# Refining an antibody against NifW, swap by swap

The target is the nitrogenase-stabilizing/protective protein NifW from Bradyrhizobium diazoefficiens.

Target sequence: MISSSPATGILDRLGKASSAEEFFSLLGVEYDPKIVNVARLHILKRMGQYLAQEKFAGAAEPEIRTRCKAMLERAYGDFVASSPIDERVFKVLKDAVSDSKKAAAFVPLSELK

Starting antibody Fv, with each chain numbered sequentially: VH: QVQLQESGPGLVKPSETLSLTCTVSGFSLKASELHWVRQAPGKGLEWLGVIFSGAFQRYNTPFTSRLTISVDTSKNQFSLKLSSVTAADTAVYYCARDIDFAFDHWGQGTLVTVSS VL: EIVLTQSPDFQSVTPKEKVTITCRASQSIGRNLHWYQQKPDQSPKLLIKHASTLQSGIPSRFSGSGSGTDFTLTINSLEAEDAATYYCQQGFNLPLTFGQGTKLEIK

This is the structural model for those sequences.
Amino acid sequence: MISSSPATGILDRLGKASSAEEFFSLLGVEYDPKIVNVARLHILKRMGQYLAQEKFAGAAEPEIRTRCKAMLERAYGDFVASSPIDERVFKVLKDAVSDSKKAAAFVPLSELK
Amino acid sequence: QVQLQESGPGLVKPSETLSLTCTVSGFSLKASELHWVRQAPGKGLEWLGVIFSGAFQRYNTPFTSRLTISVDTSKNQFSLKLSSVTAADTAVYYCARDIDFAFDHWGQGTLVTVSS
Amino acid sequence: EIVLTQSPDFQSVTPKEKVTITCRASQSIGRNLHWYQQKPDQSPKLLIKHASTLQSGIPSRFSGSGSGTDFTLTINSLEAEDAATYYCQQGFNLPLTFGQGTKLEIK
């Protein structure tokens, strides 16, 4: 009997991934481990927002993979662009969190690790 | 006003599928992370899984083969199906919303008993 | 998976005393530690998020502190209504996990 596995699509594999890092590996997206280690759940949250706007009806598997890759690249890039390397912005956010009795609106990325 | 409410059968037979629905109001399923958490009688809280913005799910490792979380955005509902249940699945089941992965709103909980 | 260990498991307390509950994480989680109160037959209620941020409507006798691996919930001057089970929860990585709980009873 010839085994005919159903084609396991990228969406199914992403749904079964056990970690944020597995998304990057499945889609072939390079990343800085320091950024992912700090922001992994928020990158997943952002990717969910992008996927919620997408419609894949009728798309072939290579197109679905390409679009998912682009979404992950975009979601990751949002946190590279908002990197805490801008020490002026980062310091202001840390000071606001340290004075939590005065401000509760900001949660710096470094505090979300 | 944010509200979540669980519904479903309170009694499920062993080996069958436990099926629950969470009806939400006051916020959008597509803008939120929604979770299922359970608590066996007299025991602690156990996180089961999450759906991110109605788009994709993540499950706690022991449940990856048995658990399905799905959404129906037209009804403002998300659902849990847990297959092949045993007495160990007897618990109060909660749906919950997070803010930054802290659960700020919980449903009232529904007890599901697995018994013949 | 990140294991959260609470201490103590159970404590019987006289009203108006100070209560301290600890939570230790098996790895650093920054400040991604949240505290809940659960009364009998009720859903958990979020008390504190991000280690120290008191939620709206929660009495000021509750406070939280810590970062990294060691966290503390403090109830200053315990009230009878504070008899409940308290849980810590980490929001740092999936799977999200809870401590085993600390049950407070009133003497």
């Amino acid at each position: 009997m010839i085994s005919s596995s159903p084609a396991t699509g990228i969406l199914d594999r992403l749904g079964k991934a056990s970690s944020a890092e597995e998304f990057f590996s499945l889609l072939g997206v390079e990343y800085d481990p320091k950024i992912v280690n700090v922001a992994r759940l928020h990158i997943l949250k952002r990717m969910g927002q992008y996927l919620a706007q997408e419609k894949f009806a009728g798309a072939a598997e290579p197109e679905i993979r390409t679009r998912c890759k682009a979404m992950l690249e975009r979601a990751y890039g949002d946190f590279v662009a908002s990197s805490p390397i801008d020490e002026r912005v980062f310091k202001v956010l840390k000071d606001a969190v340290s004075d939590s009795k005065k401000a509760a609106a900001f949660v710096p990325l470094s505090e979300l690790k | 006003q944010v509200q979540l409410q669980e519904s479903g059968p309170g009694l499920v037979k062993p080996s069958e599928t436990l099926s629950l629905t969470c009806t939400v109001s006051g916020f959008s399923l597509k803008a939120s992370e929604l979770h299922w958490v359970r608590q066996a009688p007299g025991k602690g809280l156990e996180w089961l899984g999450v759906i991110f913005s109605g788009a994709f799910q993540r499950y706690n490792t022991p449940f990856t083969s048995r658990l399905t979380i799905s959404v129906d955005t037209s009804k403002n509902q998300f659902s849990l199906k847990l297959s092949s249940v045993t007495a160990a699945d007897t618990a109060v089941y909660y749906c919950a919303r997070d803010i930054d992965f802290a659960f700020d709103h919980w449903g009232q909980g529904t007890l599901v008993t697995v018994s013949s | 998976e990140i294991v959260l260990t609470q201490s103590p498991d159970f404590q019987s307390v006289t009203p108006k005393e100070k209560v301290t509950i600890t939570c230790r994480a098996s790895q650093s989680i920054g400040r991604n530690l949240h505290w809940y109160q659960q009364k009998p037959d009720q859903s958990p209620k979020l008390l504190i998020k991000h280690a120290s941020t008191l939620q709206s409507g929660i009495p000021s006798r509750f406070s939280g502190s810590g970062s990294g691996t060691d966290f503390t919930l403090t109830i200053n001057s315990l009230e009878a209504e504070d008899a409940a089970t308290y849980y810590c929860q980490q929001g740092f990585n999936l799977p999200l996990t809870f401590g085993q709980g600390t049950k407070l009873e009133i003497k």

All structures and binding outcomes described here are computed predictions, and none has been measured in an experiment.

## The heavy-chain loops and light-chain CDR-L3

Round 1 tries heavy-chain D100L, which is predicted to be damaging. In CDR-H3, Asp100 only grazes the target's His42 and Lys45, yet with leucine there the antibody can no longer be placed reliably. An acidic group may suit the surroundings of that lysine better than a hydrocarbon does, but such faint contacts leave the cause uncertain. The starting antibody remains the working design.

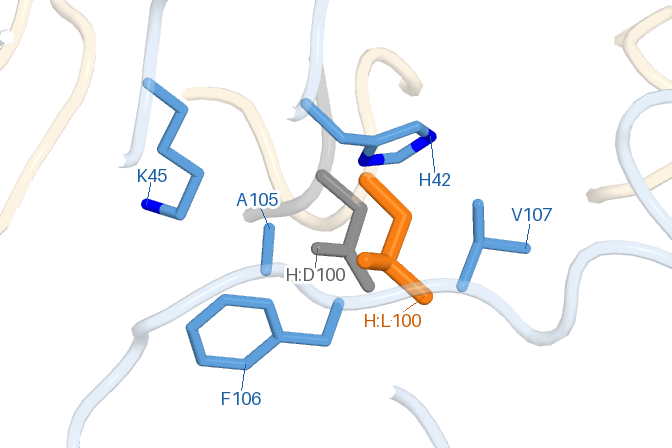
Heavy-chain D100L, with the old side chain in gray, the new one in orange and target residues, including His42 and Lys45, in blue. Only one of the repeated predictions is pictured each time, with dashes for its possible hydrogen bonds; the discussion ignores those that don't recur across predictions.

Round 2 combines heavy-chain R58L/light-chain N93E and comes out far ahead in the prediction. In CDR-H2, Arg58 hydrogen-bonds to the backbone of target Leu14 and Ala17 and rests against Ala17 and Phe23. Leu58 gives up those bonds and lies against the target's Gly15 and Phe23, a reasonable setting for a nonpolar side chain. In CDR-L3, Asn93 simply touches target Arg40, whereas Glu93 also forms a salt bridge with it, contacts target Ser19 and hydrogen-bonds to the backbone of Ala20, despite the like charge of target Glu21 nearby.

The antibody also shifts, so that heavy-chain Tyr59 makes a backbone-to-backbone hydrogen bond with target Gly15 and heavy-chain framework residue Thr64 meets target Lys16. Either swap could account for much of the gain, and both enter the working design.

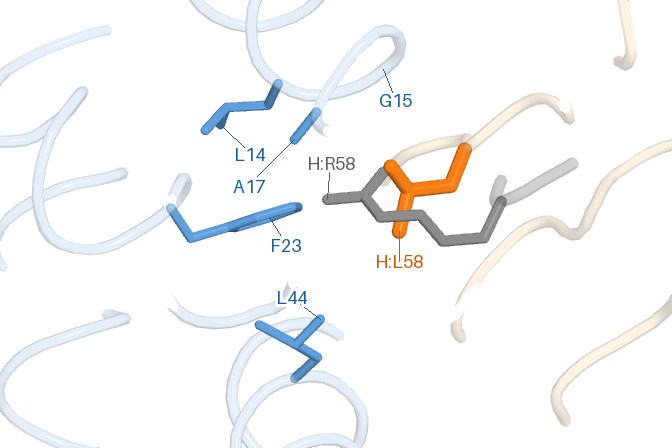
Heavy-chain R58L beside target Leu14, Gly15, Ala17 and Phe23.

With heavy-chain F52L/S53T in round 3, predicted affinity is far lower. The ring of Phe52 in CDR-H2 spans target Leu44 and Lys45, while the smaller leucine reaches only Leu44. Next door, Ser53 sits against target Gly48, and threonine instead leans on Gln49 and hydrogen-bonds to the backbone of both target residues. The antibody moves, losing the bond between heavy-chain Tyr59 and target Gly15. The two swaps cannot be judged separately, but the pair shows that new hydrogen bonds need not add up to a better interface.

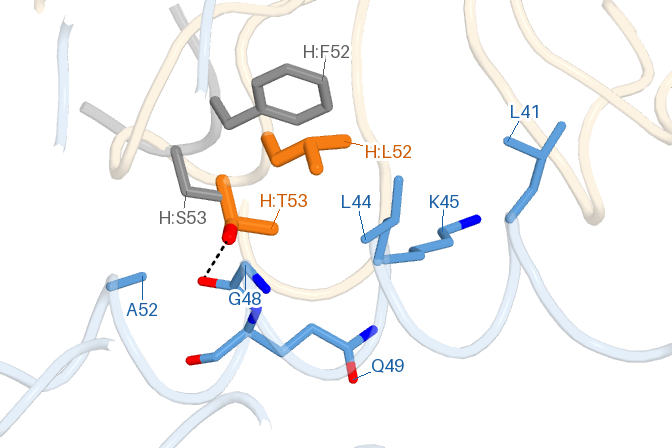
Heavy-chain F52L/S53T with target Leu44, Lys45, Gly48 and Gln49.

Round 4, light-chain E93D, is predicted to be tolerated, with no real change. Aspartate is one carbon shorter than glutamate but keeps the same contacts, including the salt bridge to target Arg40 and the hydrogen bond to the Ala20 backbone. The carboxylate seems to matter more than the length of the arm carrying it. The working design keeps Glu93.

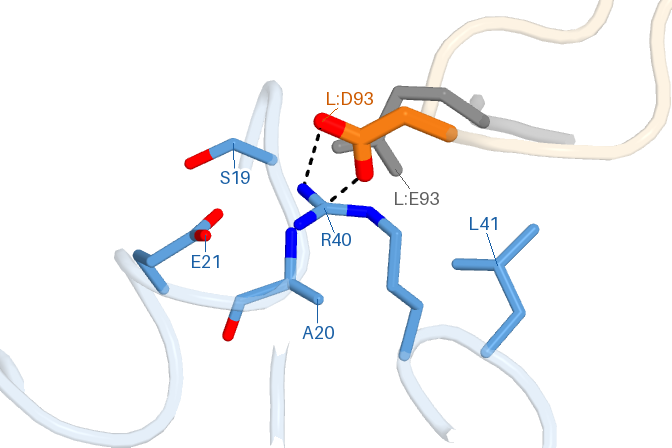
Light-chain E93D among target Ser19, Ala20, Glu21 and Arg40.

## CDR-H2 and neighbouring CDR-H1

Heavy-chain F52W, in round 5, comes out behind in the prediction. Tryptophan retains phenylalanine's contacts with target Leu44 and Lys45 and adds Leu41. However, the antibody is repositioned: heavy-chain Ser53 and Ala55 leave target Gly48, and heavy-chain Phe56 trades target Phe23 for other partners. The larger ring probably makes room for itself at the expense of the rest of the loop, and Phe52 stays.

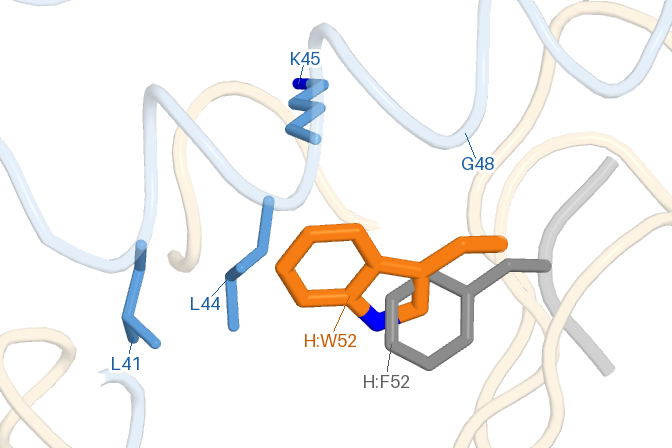
Heavy-chain F52W against target Leu41, Leu44, Lys45 and Gly48.

Round 6 introduces heavy-chain Q57K, and predicted affinity is lower. Both glutamine and lysine at this CDR-H2 position make only glancing contact with target Leu14 and Gly15. Elsewhere, heavy-chain Ser53 loses target Gly48 while CDR-H3 gains contacts with target Lys45 and Lys94. These mixed changes offer no clear explanation, and the swap is dropped.

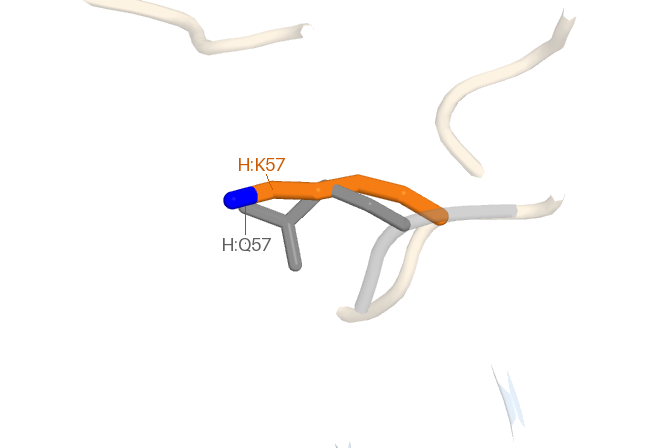
Heavy-chain Q57K, with no target residue near enough to be shown.

In round 7, heavy-chain S53N is predicted to be damaging. Asparagine keeps serine's contact with target Gly48 and extends to Gln49, hydrogen-bonding to its backbone. Farther away, two links disappear: the backbone bond from heavy-chain Tyr59 to target Gly15 and the salt bridge from light-chain Glu93 to target Arg40. A glycine in a helix lets a partner approach closely, so extra bulk opposite target Gly48 may disturb how the whole antibody sits. Serine is retained.

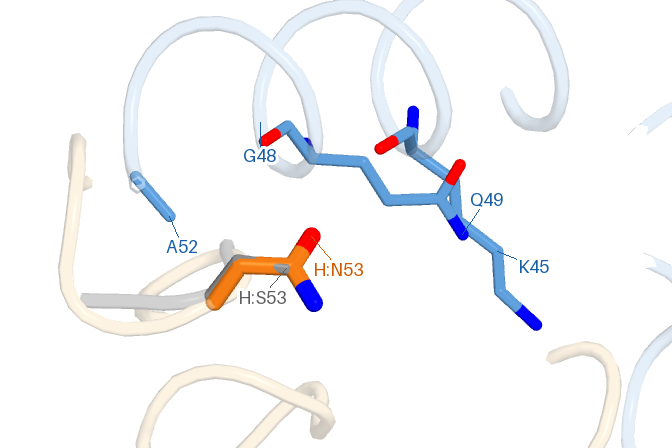
Heavy-chain S53N near target Gly48, Gln49 and Ala52, with the earlier antibody overlaid on the new pose.

Round 8 tests heavy-chain E33Y/S53N, which falls far behind in the prediction. In the working design, Glu33 of CDR-H1 lies along target Lys45 and forms a salt bridge with it, while heavy-chain Ser53 touches target Gly48. The double variant yields no dependable binding geometry. Because S53N alone does less harm, removing the acid opposite the lysine probably adds to the damage, although the bulk of tyrosine could also contribute. Neither swap is kept.

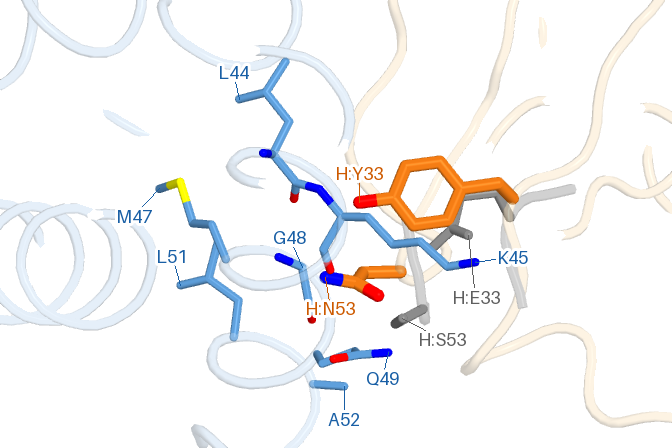
Heavy-chain E33Y/S53N with target Leu44, Lys45, Gly48 and Gln49.

## The light-chain edge and the helix around target Lys45

Round 9 makes the light-chain swap F92Y, and predicted affinity is slightly higher. Phe92 in CDR-L3 rests on target Arg40. With a shift in pose, tyrosine preserves that contact and adds hydrogen bonds to Arg40 and to the backbone of target Asn37. A ring carrying a hydroxyl plausibly suits this polar patch a little better than a bare ring. Tyr92 joins the working design.

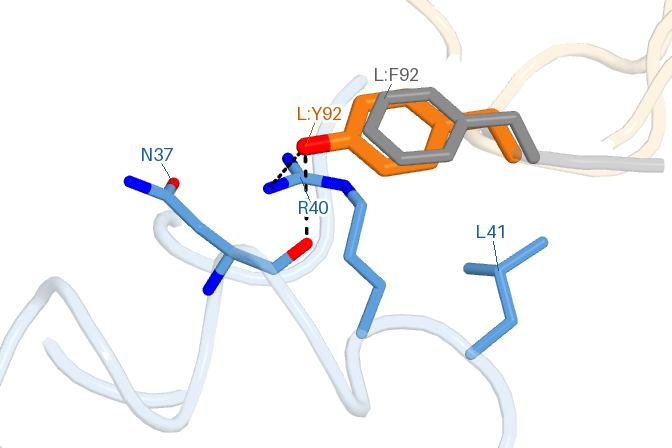
Light-chain F92Y beside target Asn37, Arg40 and Leu41.

Light-chain G30L, in round 10, is predicted to be advantageous. Gly30 in CDR-L1 has no lasting contact with NifW, whereas leucine reaches target Val97 as the antibody resettles. Bringing two nonpolar side chains together shields both from water, which may explain the gain, and replacing glycine may also stiffen the loop. The swap is carried forward, even though the new pose puts heavy-chain Lys30 near the like charge of target Lys55.

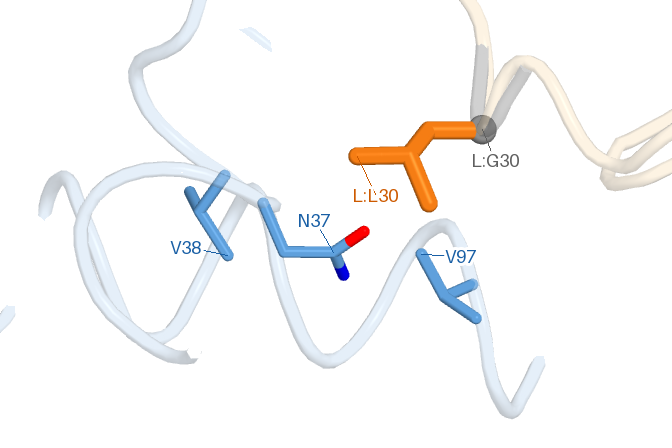
Light-chain G30L with target Asn37, Val38 and Val97, the earlier antibody superimposed on the new pose.

Round 11 pairs heavy-chain S53N/light-chain N32V and is predicted to be severely damaging. Asn53 again adds contact with target Gln49 and a hydrogen bond to its backbone. Meanwhile, heavy-chain Ala55 leaves target Gly48, light-chain Tyr92 loses its hydrogen bond to target Arg40, and light-chain Glu93 parts from target Ser19. Position 32 in CDR-L1 makes no consistent target contact as either asparagine or valine, so any effect it has is presumably indirect. The result agrees with the earlier penalty for S53N, but the contacts do not explain why it is larger. Both swaps are discarded.

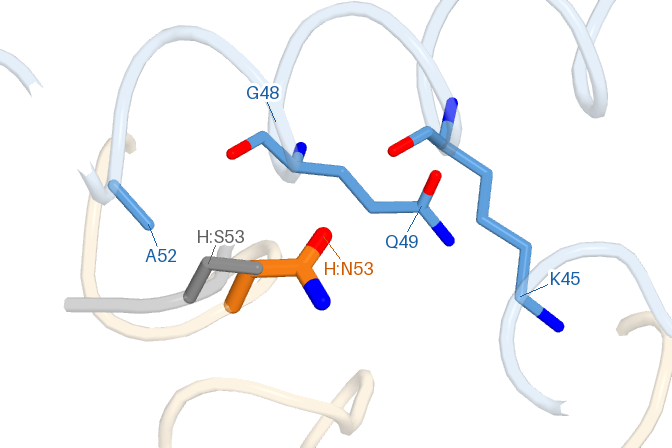
Heavy-chain S53N facing target Lys45, Gly48, Gln49 and Ala52.

In round 12, heavy-chain D98E lowers predicted affinity. Asp98 in CDR-H3 only brushes target Lys45, and the longer glutamate forms a salt bridge with it. At the same time the pose changes, and that lysine loses both its salt bridge to heavy-chain Glu33 and its contact with heavy-chain Phe52. The new acid appears to draw the lysine away from partners it already has. Asp98 remains.

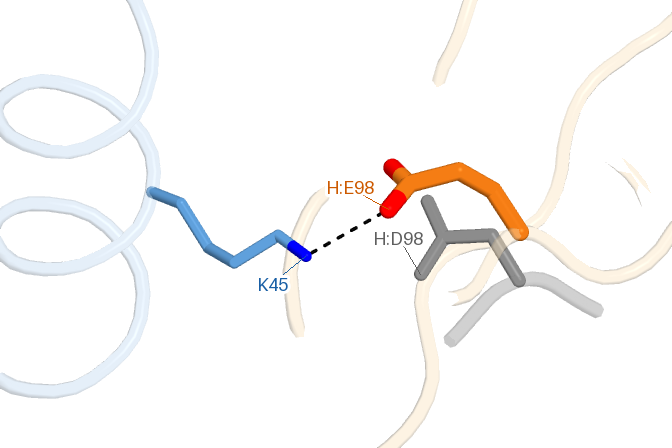
Heavy-chain D98E and target Lys45.

Round 13, heavy-chain E33D, comes out about level in the prediction. The shorter acid in CDR-H1 still touches target Lys45 and pairs with its charge. As the antibody shifts, heavy-chain Asp98 and Phe101 also engage that lysine, while heavy-chain Phe52 and Ser53 lose target Leu44 and Gly48, respectively. Gains and losses seem to cancel. Unlike in round 12, a second acid joins without displacing the first. The swap is not adopted in this round.

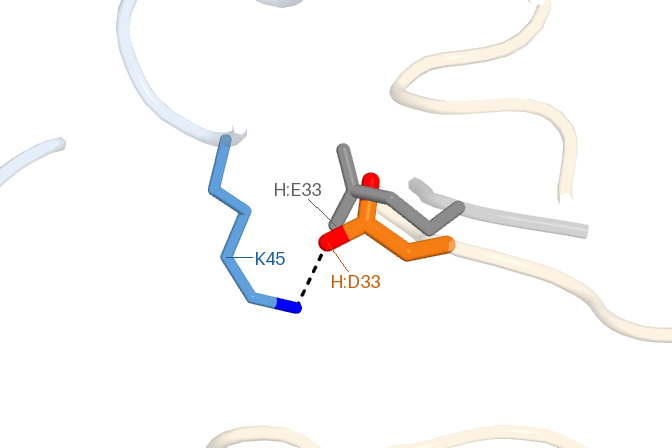
Heavy-chain E33D next to target Lys45.

Light-chain S52W, in round 14, leaves predicted affinity essentially unchanged. Ser52 in CDR-L2 has no regular partner on the target, while tryptophan lies against target Lys101, Lys102 and Ala103. Light-chain Arg31 also gains hydrogen bonds to the backbone of that stretch. These target residues lie toward the C-terminus, outside the main site, and if the segment is mobile, holding it still may cost as much as the contacts return. The working design keeps serine.

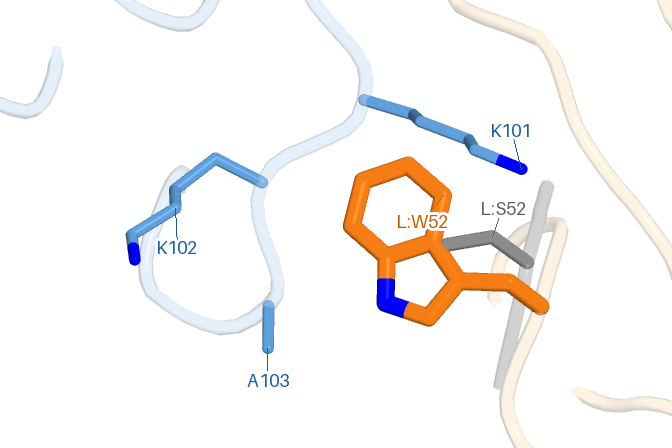
Light-chain S52W alongside target Lys101, Lys102 and Ala103.

## The patches around target Phe23 and Arg40

Round 15 combines heavy-chain E33D/F56L and comes out slightly ahead in the prediction. Asp33 maintains the salt bridge to target Lys45, which is again joined by heavy-chain Asp98 and Phe101. In CDR-H2, Leu56 touches the same target residues as the phenylalanine it replaces: Phe23, Met47, Gly48 and Leu51. This largely nonpolar patch can evidently be covered without an aromatic ring.

Nearby, heavy-chain Ser53 moves from target Gly48 to Gln49, and heavy-chain Lys30 is no longer close to target Lys55. Since E33D alone is neutral, the small gain probably comes from F56L or from the combination. Both swaps pass into the working design.

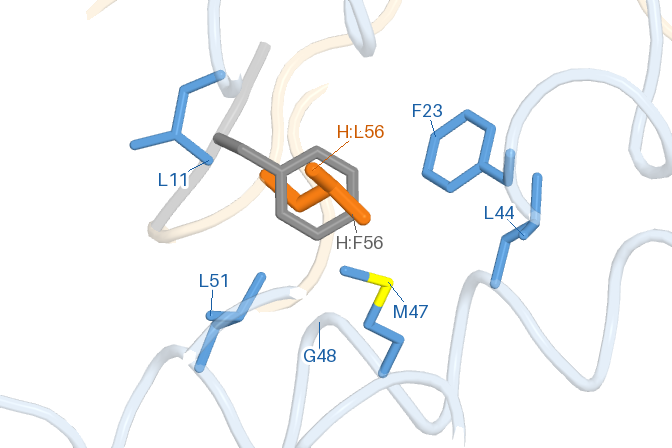
Heavy-chain F56L among target Phe23, Met47, Gly48 and Leu51.

In round 16, light-chain Y92H is predicted to be damaging. Tyr92 at this stage rests against target Asn37 and Arg40 and hydrogen-bonds to the Asn37 backbone. Histidine keeps only the Arg40 contact, probably because its smaller ring cannot reach as far. New interactions from heavy-chain Asp100 to target His42 and Arg88 do not make up the difference, and tyrosine stays.

With light-chain Y92F/E93D in round 17, predicted affinity is slightly lower. Phe92 stays on target Arg40 and bonds to it through its own backbone, but lets go of target Asn37. Asp93 reproduces the contacts of glutamate, while heavy-chain Leu58 loses target Gly15. Given that E93D is neutral in round 4 and F92Y mildly helpful in round 9, the missing hydroxyl is the likelier cause. The working design is unchanged.

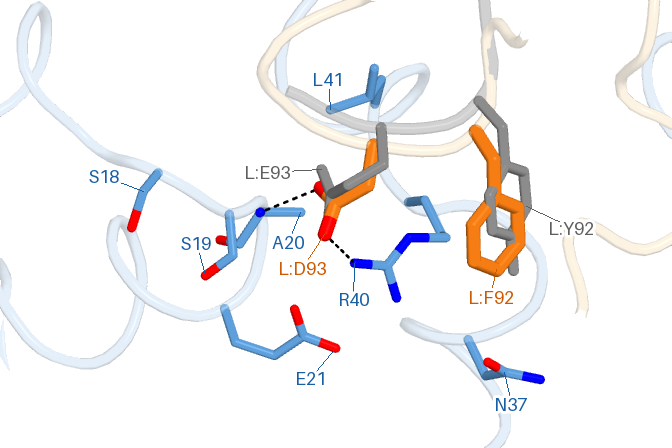
Light-chain Y92F/E93D with target Ser19, Ala20, Glu21, Asn37 and Arg40.

Round 18 tries light-chain R31T/Y92F, a pair predicted to be tolerated but to bring no gain. In CDR-L1, Arg31 contacts target Ser98, whereas threonine merely skims target Val92. Light-chain Phe92 again holds target Arg40 and loses Asn37. Elsewhere, light-chain Leu30 meets target Val92 and light-chain Thr53 hydrogen-bonds to target Arg88, which may offset the small cost of losing the hydroxyl. Neither swap is carried forward.

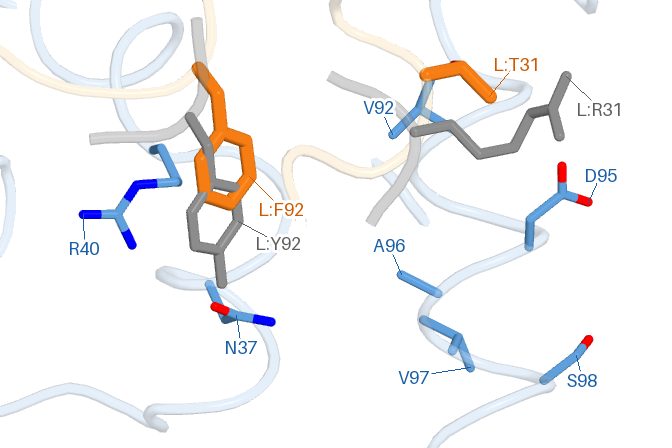
Light-chain R31T/Y92F with target Asn37, Arg40, Val92 and Ser98.

In round 19, heavy-chain L56F/light-chain Y92F comes out behind in the prediction. Compared with leucine, Phe56 gains target Leu14 but loses Met47. The antibody shifts, separating heavy-chain Ser53 from target Gln49 and heavy-chain Ala55 from target Leu51. Light-chain Phe92 touches target Asn37 and Arg40 but lacks the hydrogen bond to the Asn37 backbone. The other pairs containing Y92F cost little or nothing, which suggests that leucine fits position 56 better, though no single swap tests this. The pair is set aside.

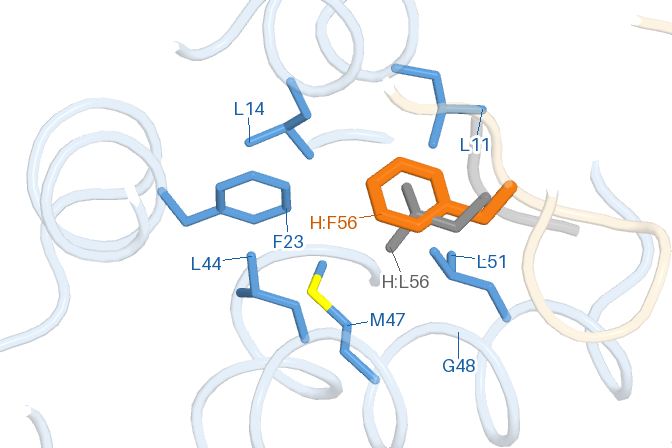
Heavy-chain L56F surrounded by target Leu14, Phe23, Met47, Gly48 and Leu51.

## The interface as a whole

The best design is the one from round 15, carrying heavy-chain E33D/F56L/R58L and light-chain G30L/F92Y/N93E. Its predicted affinity is far higher than that of the starting antibody, and its interface is modelled with confidence.

Final sequence: VH: QVQLQESGPGLVKPSETLSLTCTVSGFSLKASDLHWVRQAPGKGLEWLGVIFSGALQLYNTPFTSRLTISVDTSKNQFSLKLSSVTAADTAVYYCARDIDFAFDHWGQGTLVTVSS VL: EIVLTQSPDFQSVTPKEKVTITCRASQSILRNLHWYQQKPDQSPKLLIKHASTLQSGIPSRFSGSGSGTDFTLTINSLEAEDAATYYCQQGYELPLTFGQGTKLEIK

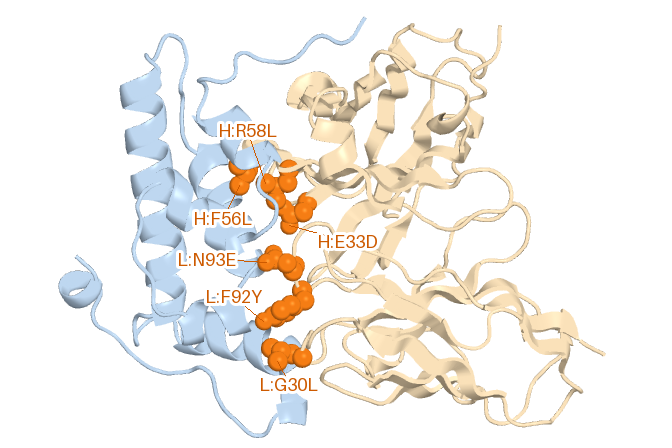
The whole final complex, with NifW in pale blue, the antibody in pale orange and the side chains that differ from the start as orange spheres.

The predictions favor a binder that offers acidic side chains to two positive residues on NifW, Arg40 and Lys45. Light-chain position 93 serves the arginine and heavy-chain position 33 the lysine, and either aspartate or glutamate can make each bridge. Heavy-chain Asp98 gives the lysine a second partner, and heavy-chain Phe52 and Phe101 flank it while covering target Leu44 and Leu41, respectively.

Around these charges, the predictions favor nonpolar side chains of moderate size: leucines at heavy-chain positions 56 and 58 on the patch around target Phe23, and a leucine at light-chain position 30. Tyrosine has a small edge at light-chain position 92, where it rests on target Arg40 and reaches the backbone of Asn37. Heavy-chain position 53 does best as a small serine, and the favored pose pairs the backbones of heavy-chain Tyr59 and target Gly15.

In the heavy chain, the predictions argue against enlarging position 53, resizing Phe52, lengthening Asp98, putting lysine at 57, or replacing the acids at 33 and 100 with bulky neutral residues, although some of these swaps appear only in pairs. In the light chain, they disfavor histidine at 92 and give no reward for tryptophan at 52 reaching toward the target's C-terminus. An added contact is most likely to raise predicted affinity when the existing salt bridges and the fit of CDR-H2 survive it.